Student: The target is a DUF3108 domain-containing protein from Gemmatimonadetes, and the site lies mainly on its beta strands and nearby loops. The binder is a nanobody.

Target sequence: MRLLGALLLSPLLAGLPAPPPLSAQELDAGHLYLREAGRRVGTERFRVWRTGSTVNAAASVEMVQRTAWLVRLQMDPDLLPVKYEIREGVSAIVSGERFPDRVRFHFATPEGERWKHYPVQDAAAILERGVAHHYLVLVRALRAAPDGRLRAILPLDNRTVTVRLAARTEESVSLGEESVDATRYDVEMEGARHRVWLDADDRLLRVLDAEGREALRAPAGS

Starting nanobody: EVQLVESGGGLVQPGGSLRLSCAASGRTFSLDVMAWFRQAPGQEREFVAGIILAIGFTLYADSVRGRFTNSRDNSKNTLYLQMNSLRAEDTAVYYCAAGTLRFGSGTLRAENYDYWGQGTLVTVSS

Here is the predicted structure of the unmutated complex.
């Protein structure tokens, strides 16, 4: 047995240098300007990262007329949702958890608590309309799906939908004065198309949903 | 291993201000959250404020929202708690804590934090 192999990933005994820290692989992080009808209505700051076999997403969603949300999604290596949460301040207003046969959601209102369950065959993704980084995860999951289709839960909309990758197009996205090469993915759900632009490193540049809500990546340093 | 060192506590009159610091060292890349807890005599530790390190978003207990502000310096190694409009009920030992991010009420529960400082006393009295 090799006793000194940090390169061999063996843990070291007490009195030696501590083991290397657990690495996180950043998949994307950024700031998005949120717009409706041509007006800035908020921002989303997000990060998606992998630690071991877990993929994590966290974001603050700050809209001009709403208390800021902390939105969190934990996934397995295949991007299947495991845990989900929306918080307003310290209050978890939506919580989700995967079990072997179902995903259970808990909704907290001022009047009390309510639960909703979905069978796991409906739970290949989670999407909230107006939470742009969910579309990044959705596109990655759709590209990995054998038929380009999956079932997604829309927790705040209290329903499930079939989502399909309908088209893929290479084009440029304007980010301020810069033009960035992108792949546009057309995602179809409920008879309408939502567009998601990723760069060559699969970083989220833009989302334009079927209702005209837009998220656009802010320049670095914003 | 992560080490946390608090400073900045002291005696202050009601309505006054203090700024607490928590310097973190060691393997801080493994951390998801840093938080402030406080403990008054005869009470359990209670959550005061926390920051989600991945996105810099701060959670506040209702009792301190609007009066206390978390921030961190550019190095990401030091967390600050600016405490304004202090009241007698804010008297407590304030602890810095760090760990992994839990879902649900776990972020607010002291038992779910792996690393703790030794605390700094804040006394608010006339």
């Amino acid at each position: 047995m090799r006793l000194l192999g940090a390169l061999l990933l063996s843990p070291l005994l007490a009195g030696l240098p501590a083991p290397p820290p657990l690495s996180a692989q950043e998949l994307d992080a950024g700031h998005l300007y949120l717009r409706e009808a041509g007006r800035r209505v908020g921002t989303e700051r997000f990060r998606v990262w992998r630690t071991g076999s877990t993929v994590n997403a966290a974001a603050s969603v700050e809209m001009v007329q709403r208390t800021a949300w902390l939105v969190r999604l934990q996934m397995d290596p295949d991007l299947l949702p495991v845990k989900y949460e929306i918080r307003e301040g310290v209050s978890a207003i939506v919580s989700g958890e995967r079990f072997p046969d179902r995903v259970r959601f808990h909704f907290a209102t001022p009047e009390g608590e309510r639960w909703k369950h979905y069978p796991v065959q409906d739970a290949a993704a989670i999407l909230e309309r107006g939470v742009a980084h969910h579309y990044l995860v959705l596109v990655r999951a759709l590209r990995a799906a054998p038929d380009g289709r999956l079932r997604a839960i829309l927790p705040l909309d209290n329903r499930t939908v079939t989502v399909r990758l309908a088209a893929r197009t290479e084009e440029s996205v304007s980010l301020g004065e810069e033009s960035v090469d992108a792949t546009r993915y057309d995602v179809e759900m409920e008879g309408a198309r939502h567009r998601v632009w990723l760069d060559a490193d699969d970083r989220l540049l833009r989302v334009l949903d079927a209702e005209g809500r837009e998220a656009l990546r802010a320049p670095a340093g914003s | 291993e992560v080490q946390l060192v608090e400073s900045g506590g002291g005696l202050v009159q009601p309505g006054g201000s203090l700024r607490l610091s928590c310097a973190a060292s060691g393997r801080t890349f493994s951390l998801d959250v840093m938080a402030w807890f406080r403990q008054a005599p005869g009470q359990e530790r209670e959550f005061v404020a926390g920051i989600i390190l991945a996105i810099g978003f701060t959670l506040y207990a209702d009792s301190v929202r609007g009066r206390f502000t978390n921030s961190r310096d550019n190095s990401k190694n030091t967390l600050y708690l600016q405490m304004n409009s202090l009241r007698a009920e804010d008297t407590a030992v304030y602890y810095c804590a760090a760990g992994t991010l839990r879902f649900g009420s776990g972020t607010l529960r002291a038992e779910n934090y792996d690393y703790w400082g030794q605390g700094t006393l804040v006394t608010v009295s006339s």

How do they meet?

Tutor: Every structure and outcome here is computed rather than measured. Numbering runs sequentially along each chain, not by an antibody scheme. The nanobody's CDR2 loop rests around target A58, S60 and L70, while CDR3 makes backbone hydrogen bonds to target R72, E85 and R87.

Student: What happens with I55->R in CDR2?

Tutor: The modelled interface deteriorates sharply. Binder I55 sits against target F46, A58, A59 and S60, whereas the mutant cannot be placed reliably. A long, charged side chain probably suits this largely nonpolar patch poorly.

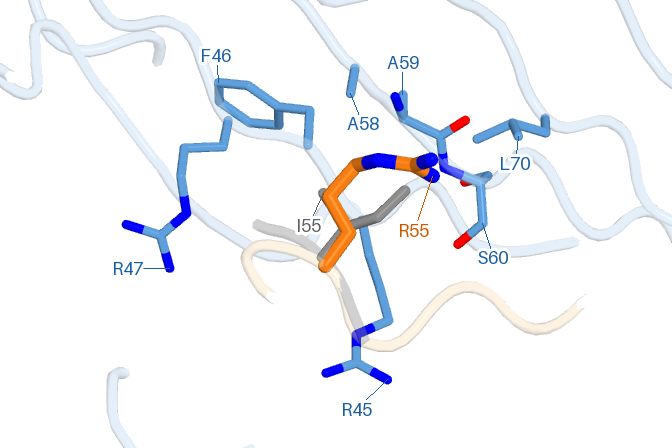
I55->R is overlaid on the earlier pose near target F46, A58 and S60, with the old side chain gray, the new orange and target residues blue. These views use one predicted model apiece and draw its polar contacts as dashes; the text follows the consensus of the predictions, so the two can differ.

Student: And I55->M?

Tutor: Again the modelled interface deteriorates greatly, and no dependable pose emerges. Methionine is nonpolar too, so hydrophobicity alone seems insufficient. The patch may prefer isoleucine's compact, branched shape.

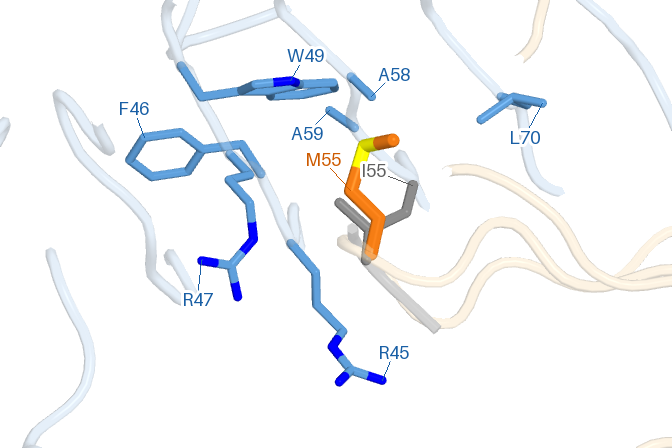
I55->M is overlaid on the earlier pose near target F46, A58 and A59.

Student: What about I55->L/L101->T/F103->H, which also changes CDR3?

Tutor: This mutant's modelled interface deteriorates markedly. Originally, binder L101 lies against target R72, and binder F103 against target R72, Q74, K83, Y84 and E85. Both become more polar while position 55 changes its branching. With the resulting pose uncertain, no single replacement can be blamed.

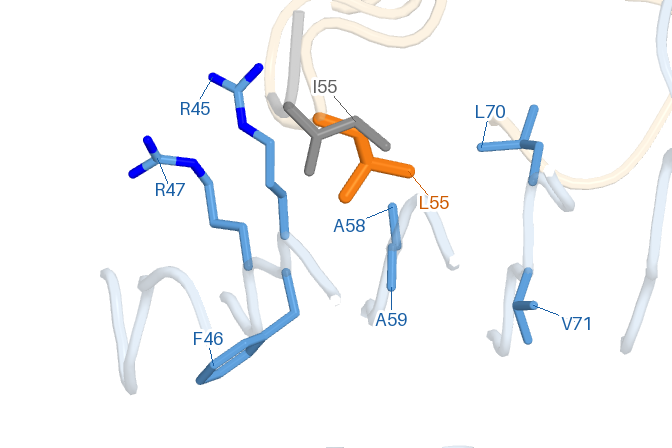
I55->L is superimposed on the earlier pose beside target F46, A58 and L70.

Student: How does R27->V/L101->Q/F103->Y fare?

Tutor: The modelled interface deteriorates severely. Binder R27, in CDR1, touches target P21 in the starting design. The mutant shortens that side chain and adds polar groups at both CDR3 positions, and it has no convincing placement. Any of these replacements could be responsible.

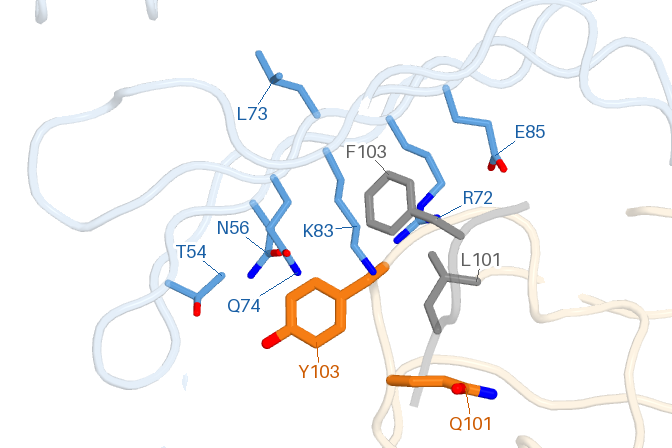
L101->Q/F103->Y is shown on the earlier pose with target R72, Q74 and E85.

Student: And F57->I/L101->P/F103->R?

Tutor: The modelled interface deteriorates by a wide margin, leaving no reliable pose. The mutant loses the ring at 103 and that of CDR2's F57, which covers target S60, A68 and L70. Proline also restricts the backbone and might distort CDR3, but these effects cannot be separated.

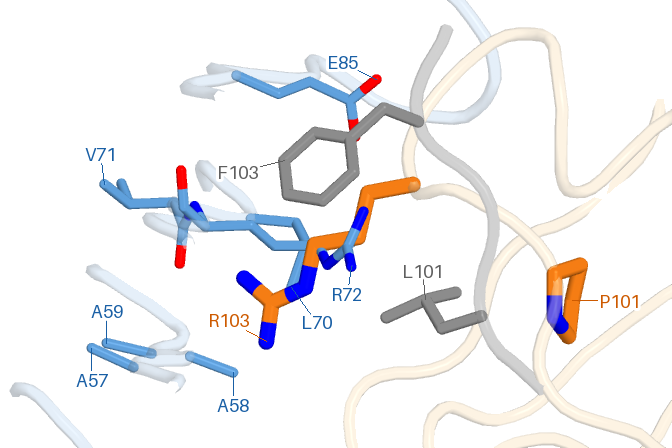
L101->P/F103->R is overlaid on the earlier pose near target L70, R72 and E85.

Student: What does L108->W do in CDR3?

Tutor: It makes the modelled interface deteriorate steeply. Binder L108 leans on target V90, in a loop, and with tryptophan the pose becomes uncertain. Perhaps the large ring cannot fit there. The starting design remains the running best.

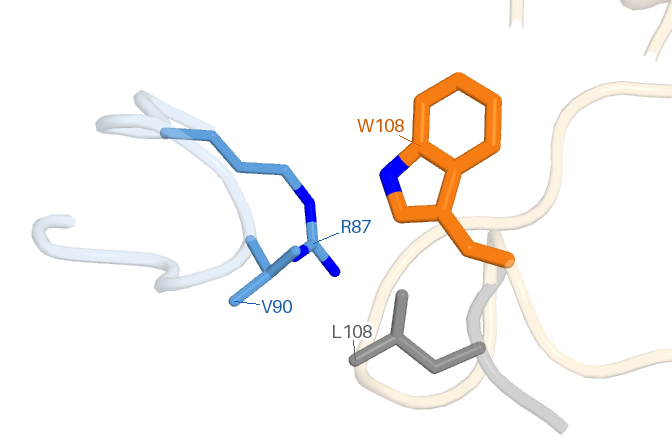
L108->W is shown beside target R87 and V90.

Student: What about R102->F/F103->W/T107->F, all in CDR3?

Tutor: The modelled interface improves, and this mutant becomes the running best. Binder F102 keeps the backbone hydrogen bond to target R72, which needs no particular side chain. Binder W103 meets the same target residues as phenylalanine did, and its broader ring may better cover the nonpolar stems of target R72, K83 and E85. Binder F107 rests against target R87, where threonine had no lasting contact. The credit belongs to the replacements as a group.

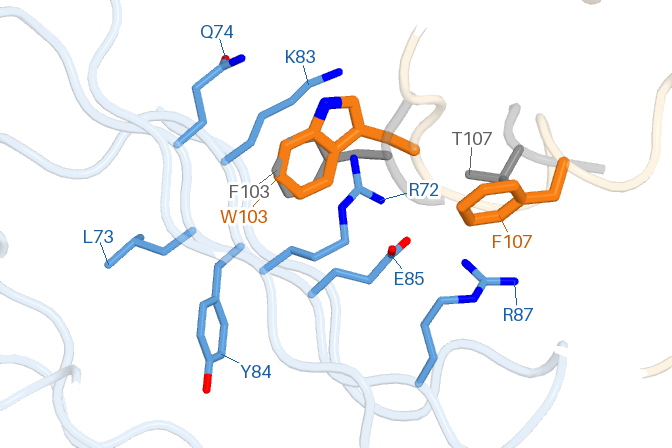
F103->W/T107->F is shown with target R72, Q74, K83, E85 and R87.

Student: Building on that, what comes of T100->R/S105->D in the same loop?

Tutor: With this pair the modelled interface improves, so both join the running best. Position 100 has no consistent target contact before or after. Binder S105 had none either, but D105 just grazes target R87. Attraction between opposite charges is plausible, though binder R100 could also contribute indirectly.

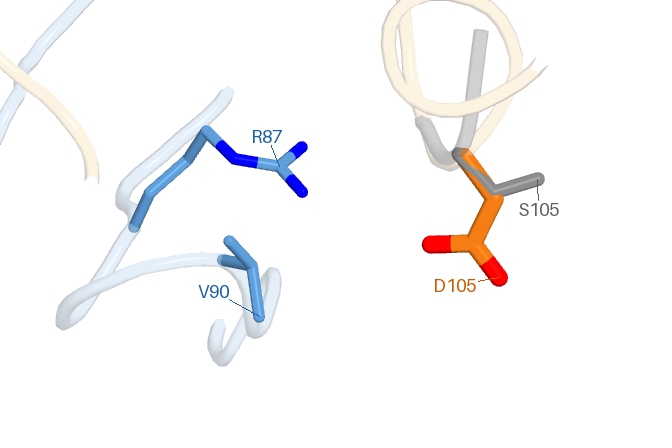
S105->D is shown near target R87 and V90.

Student: And D105->N?

Tutor: The modelled interface deteriorates sharply, and the nanobody has no trustworthy placement. Asparagine is about aspartate's size but neutral, suggesting that the charge near target R87 matters in this design. However, earlier designs hold a pose with neutral serine here, so that light contact does not explain the size of the drop.

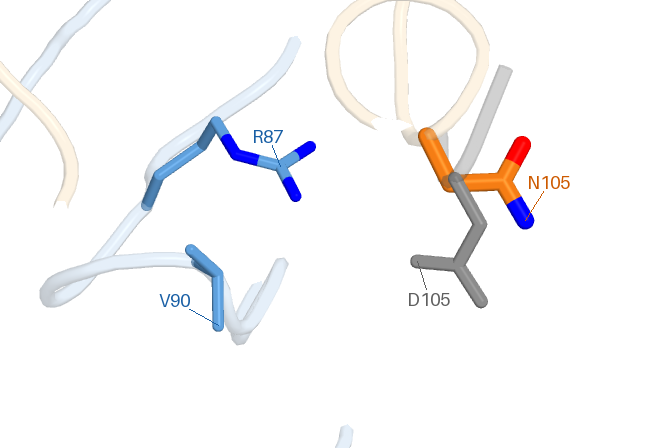
D105->N is superimposed on the earlier pose near target R87 and V90.

Student: How about L59->G/W103->L/F107->L?

Tutor: Here the modelled interface deteriorates heavily. In the running best, CDR2's L59 touches target L70 and G89, and binder F107 touches target R87 and V90. The mutant removes one side chain, swaps two aromatic ones for leucine and finds no clear pose. Lost packing surface is a likely cause, although each replacement's share is unknown.

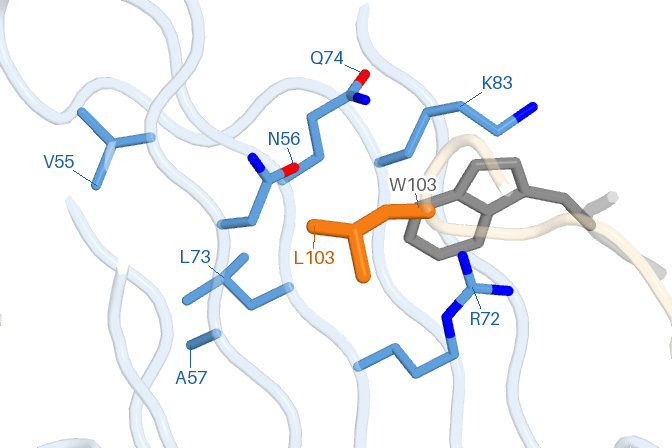
W103->L is overlaid on the earlier pose near target R72, Q74 and K83.

Student: What follows from G104->Y/F107->Y?

Tutor: The modelled interface deteriorates substantially, and the pose shifts. Binder Y104 retains glycine's backbone hydrogen bonds to target E85 and R87, touches target K83 and hydrogen-bonds to the backbone of target G96. But binder Y107 only brushes target L70, R72 and R87, and binder A54 loses its backbone bond to target R47 and its contact with target W49. Fresh contacts elsewhere, such as binder F57 with target W69, apparently do not compensate.

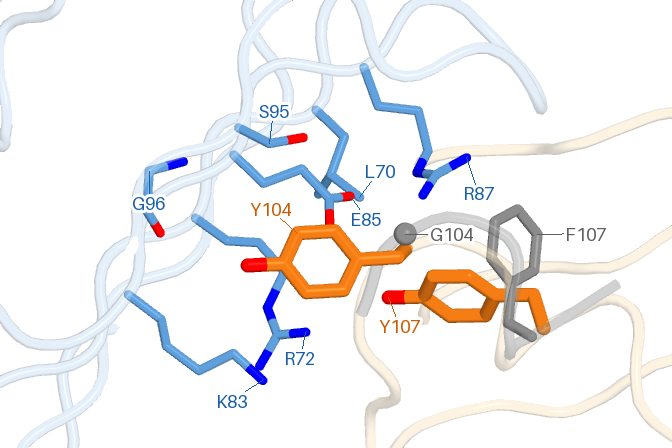
G104->Y/F107->Y is shown with target K83, E85, R87 and G96.

Student: And W103->R alone?

Tutor: The modelled interface deteriorates drastically, with no credible pose. This isolates position 103. Arginine gives up the broad aromatic face and would bring positive charge beside target R72 and K83, both probably unfavorable despite target E85 nearby.

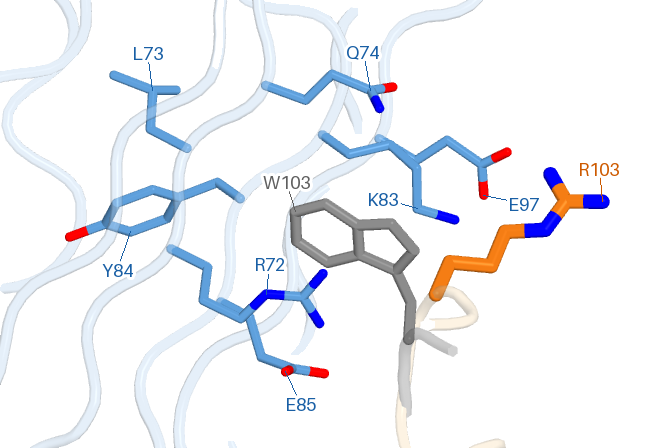
W103->R is shown on the earlier pose among target R72, K83, Y84 and E85.

Student: Back in CDR2, what about I55->Y/F57->I?

Tutor: That mutant's modelled interface deteriorates greatly, and its placement is unresolved. The aromatic and branched side chains effectively trade places. Tyrosine may crowd the patch around target A58, while isoleucine may cover target A68 and L70 less well, but neither effect is isolated.

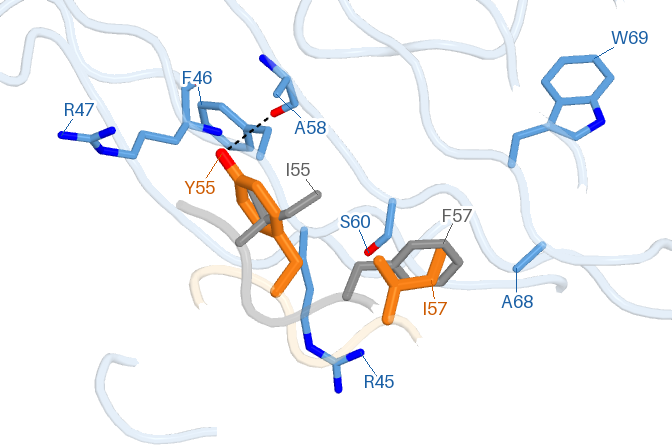
I55->Y/F57->I is shown with target F46, A58, S60 and A68.

Student: What happens with A54->Y/W103->D/D105->W?

Tutor: The modelled interface deteriorates strongly as the nanobody moves. Binder D103 makes no stable contact, while binder W105 takes over part of the old tryptophan site, against target R72, K83 and E85, with a backbone bond to R72. Binder Y54 lies against target R47, W49 and A58 but lacks alanine's backbone bond. Binder F102 and G104 lose their backbone bonds too. The new contacts seem a poor substitute for the earlier arrangement.

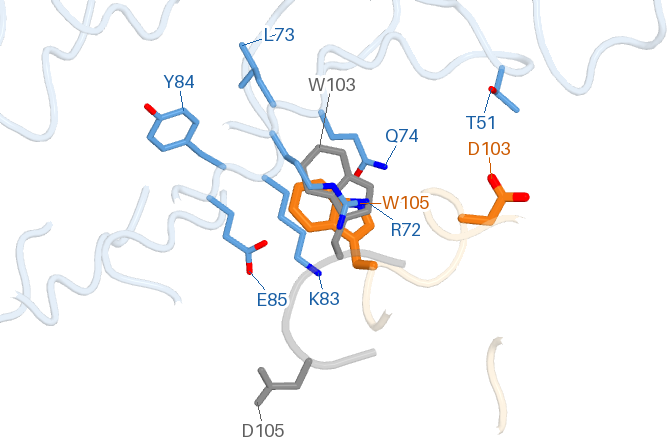
W103->D/D105->W is shown near target R72, K83 and E85, with the old binder overlaid on the new pose.

Student: And V33->I in CDR1?

Tutor: The modelled interface improves, and the replacement is kept. Neither valine nor isoleucine makes steady contact with the target, yet binder D105 now forms a salt bridge with target R87. The slightly larger side chain might help position CDR3 from within the nanobody, though the contacts do not show how.

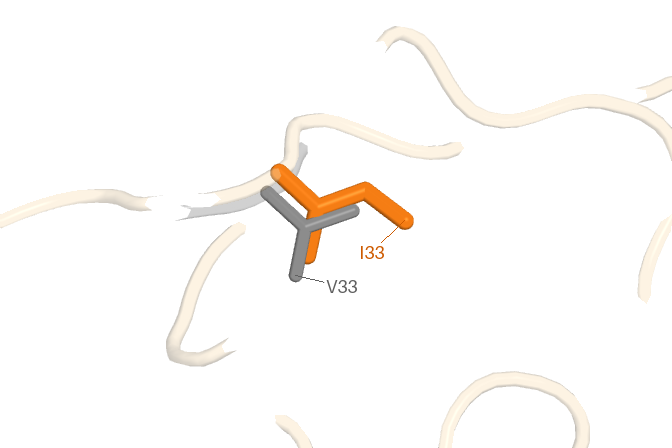
V33->I is shown with no target residue close enough to be drawn.

Student: Which design is best overall?

Tutor: The one carrying V33->I/T100->R/R102->F/F103->W/S105->D/T107->F. Its modelled interface improves greatly over the start and is predicted with confidence.

Final nanobody: EVQLVESGGGLVQPGGSLRLSCAASGRTFSLDIMAWFRQAPGQEREFVAGIILAIGFTLYADSVRGRFTNSRDNSKNTLYLQMNSLRAEDTAVYYCAAGRLFWGDGFLRAENYDYWGQGTLVTVSS

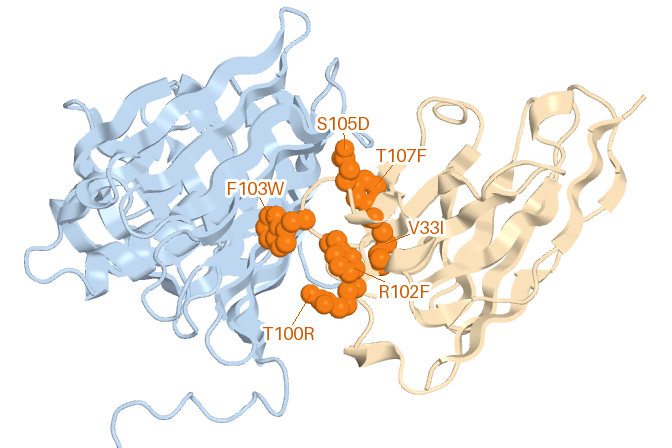
The final complex is shown with the target pale blue, the binder pale orange and side chains that differ from the start as orange spheres.

Student: So what does this target want from a binder?

Tutor: The predictions favor closely fitted nonpolar side chains supported by backbone hydrogen bonds. In CDR2, that means isoleucine at 55 against target F46 and A58 to S60. Small A54, aromatic F57 and L59 accompany it, though these change only in combinations.

In CDR3, they favor a large aromatic at 103 beside target R72 and K83, with backbone bonds from binder 101 and 102 to target R72 and from binder G104 to target E85 and R87. Around target R87 and V90, the preferred design offers acidic D105, aromatic F107 and aliphatic L108, with binder I33 apparently helping indirectly.

They disfavor arginine or methionine at 55, arginine at 103, asparagine in place of D105, tryptophan at 108, and combinations that add bulk at 54 or 104 and shift the pose.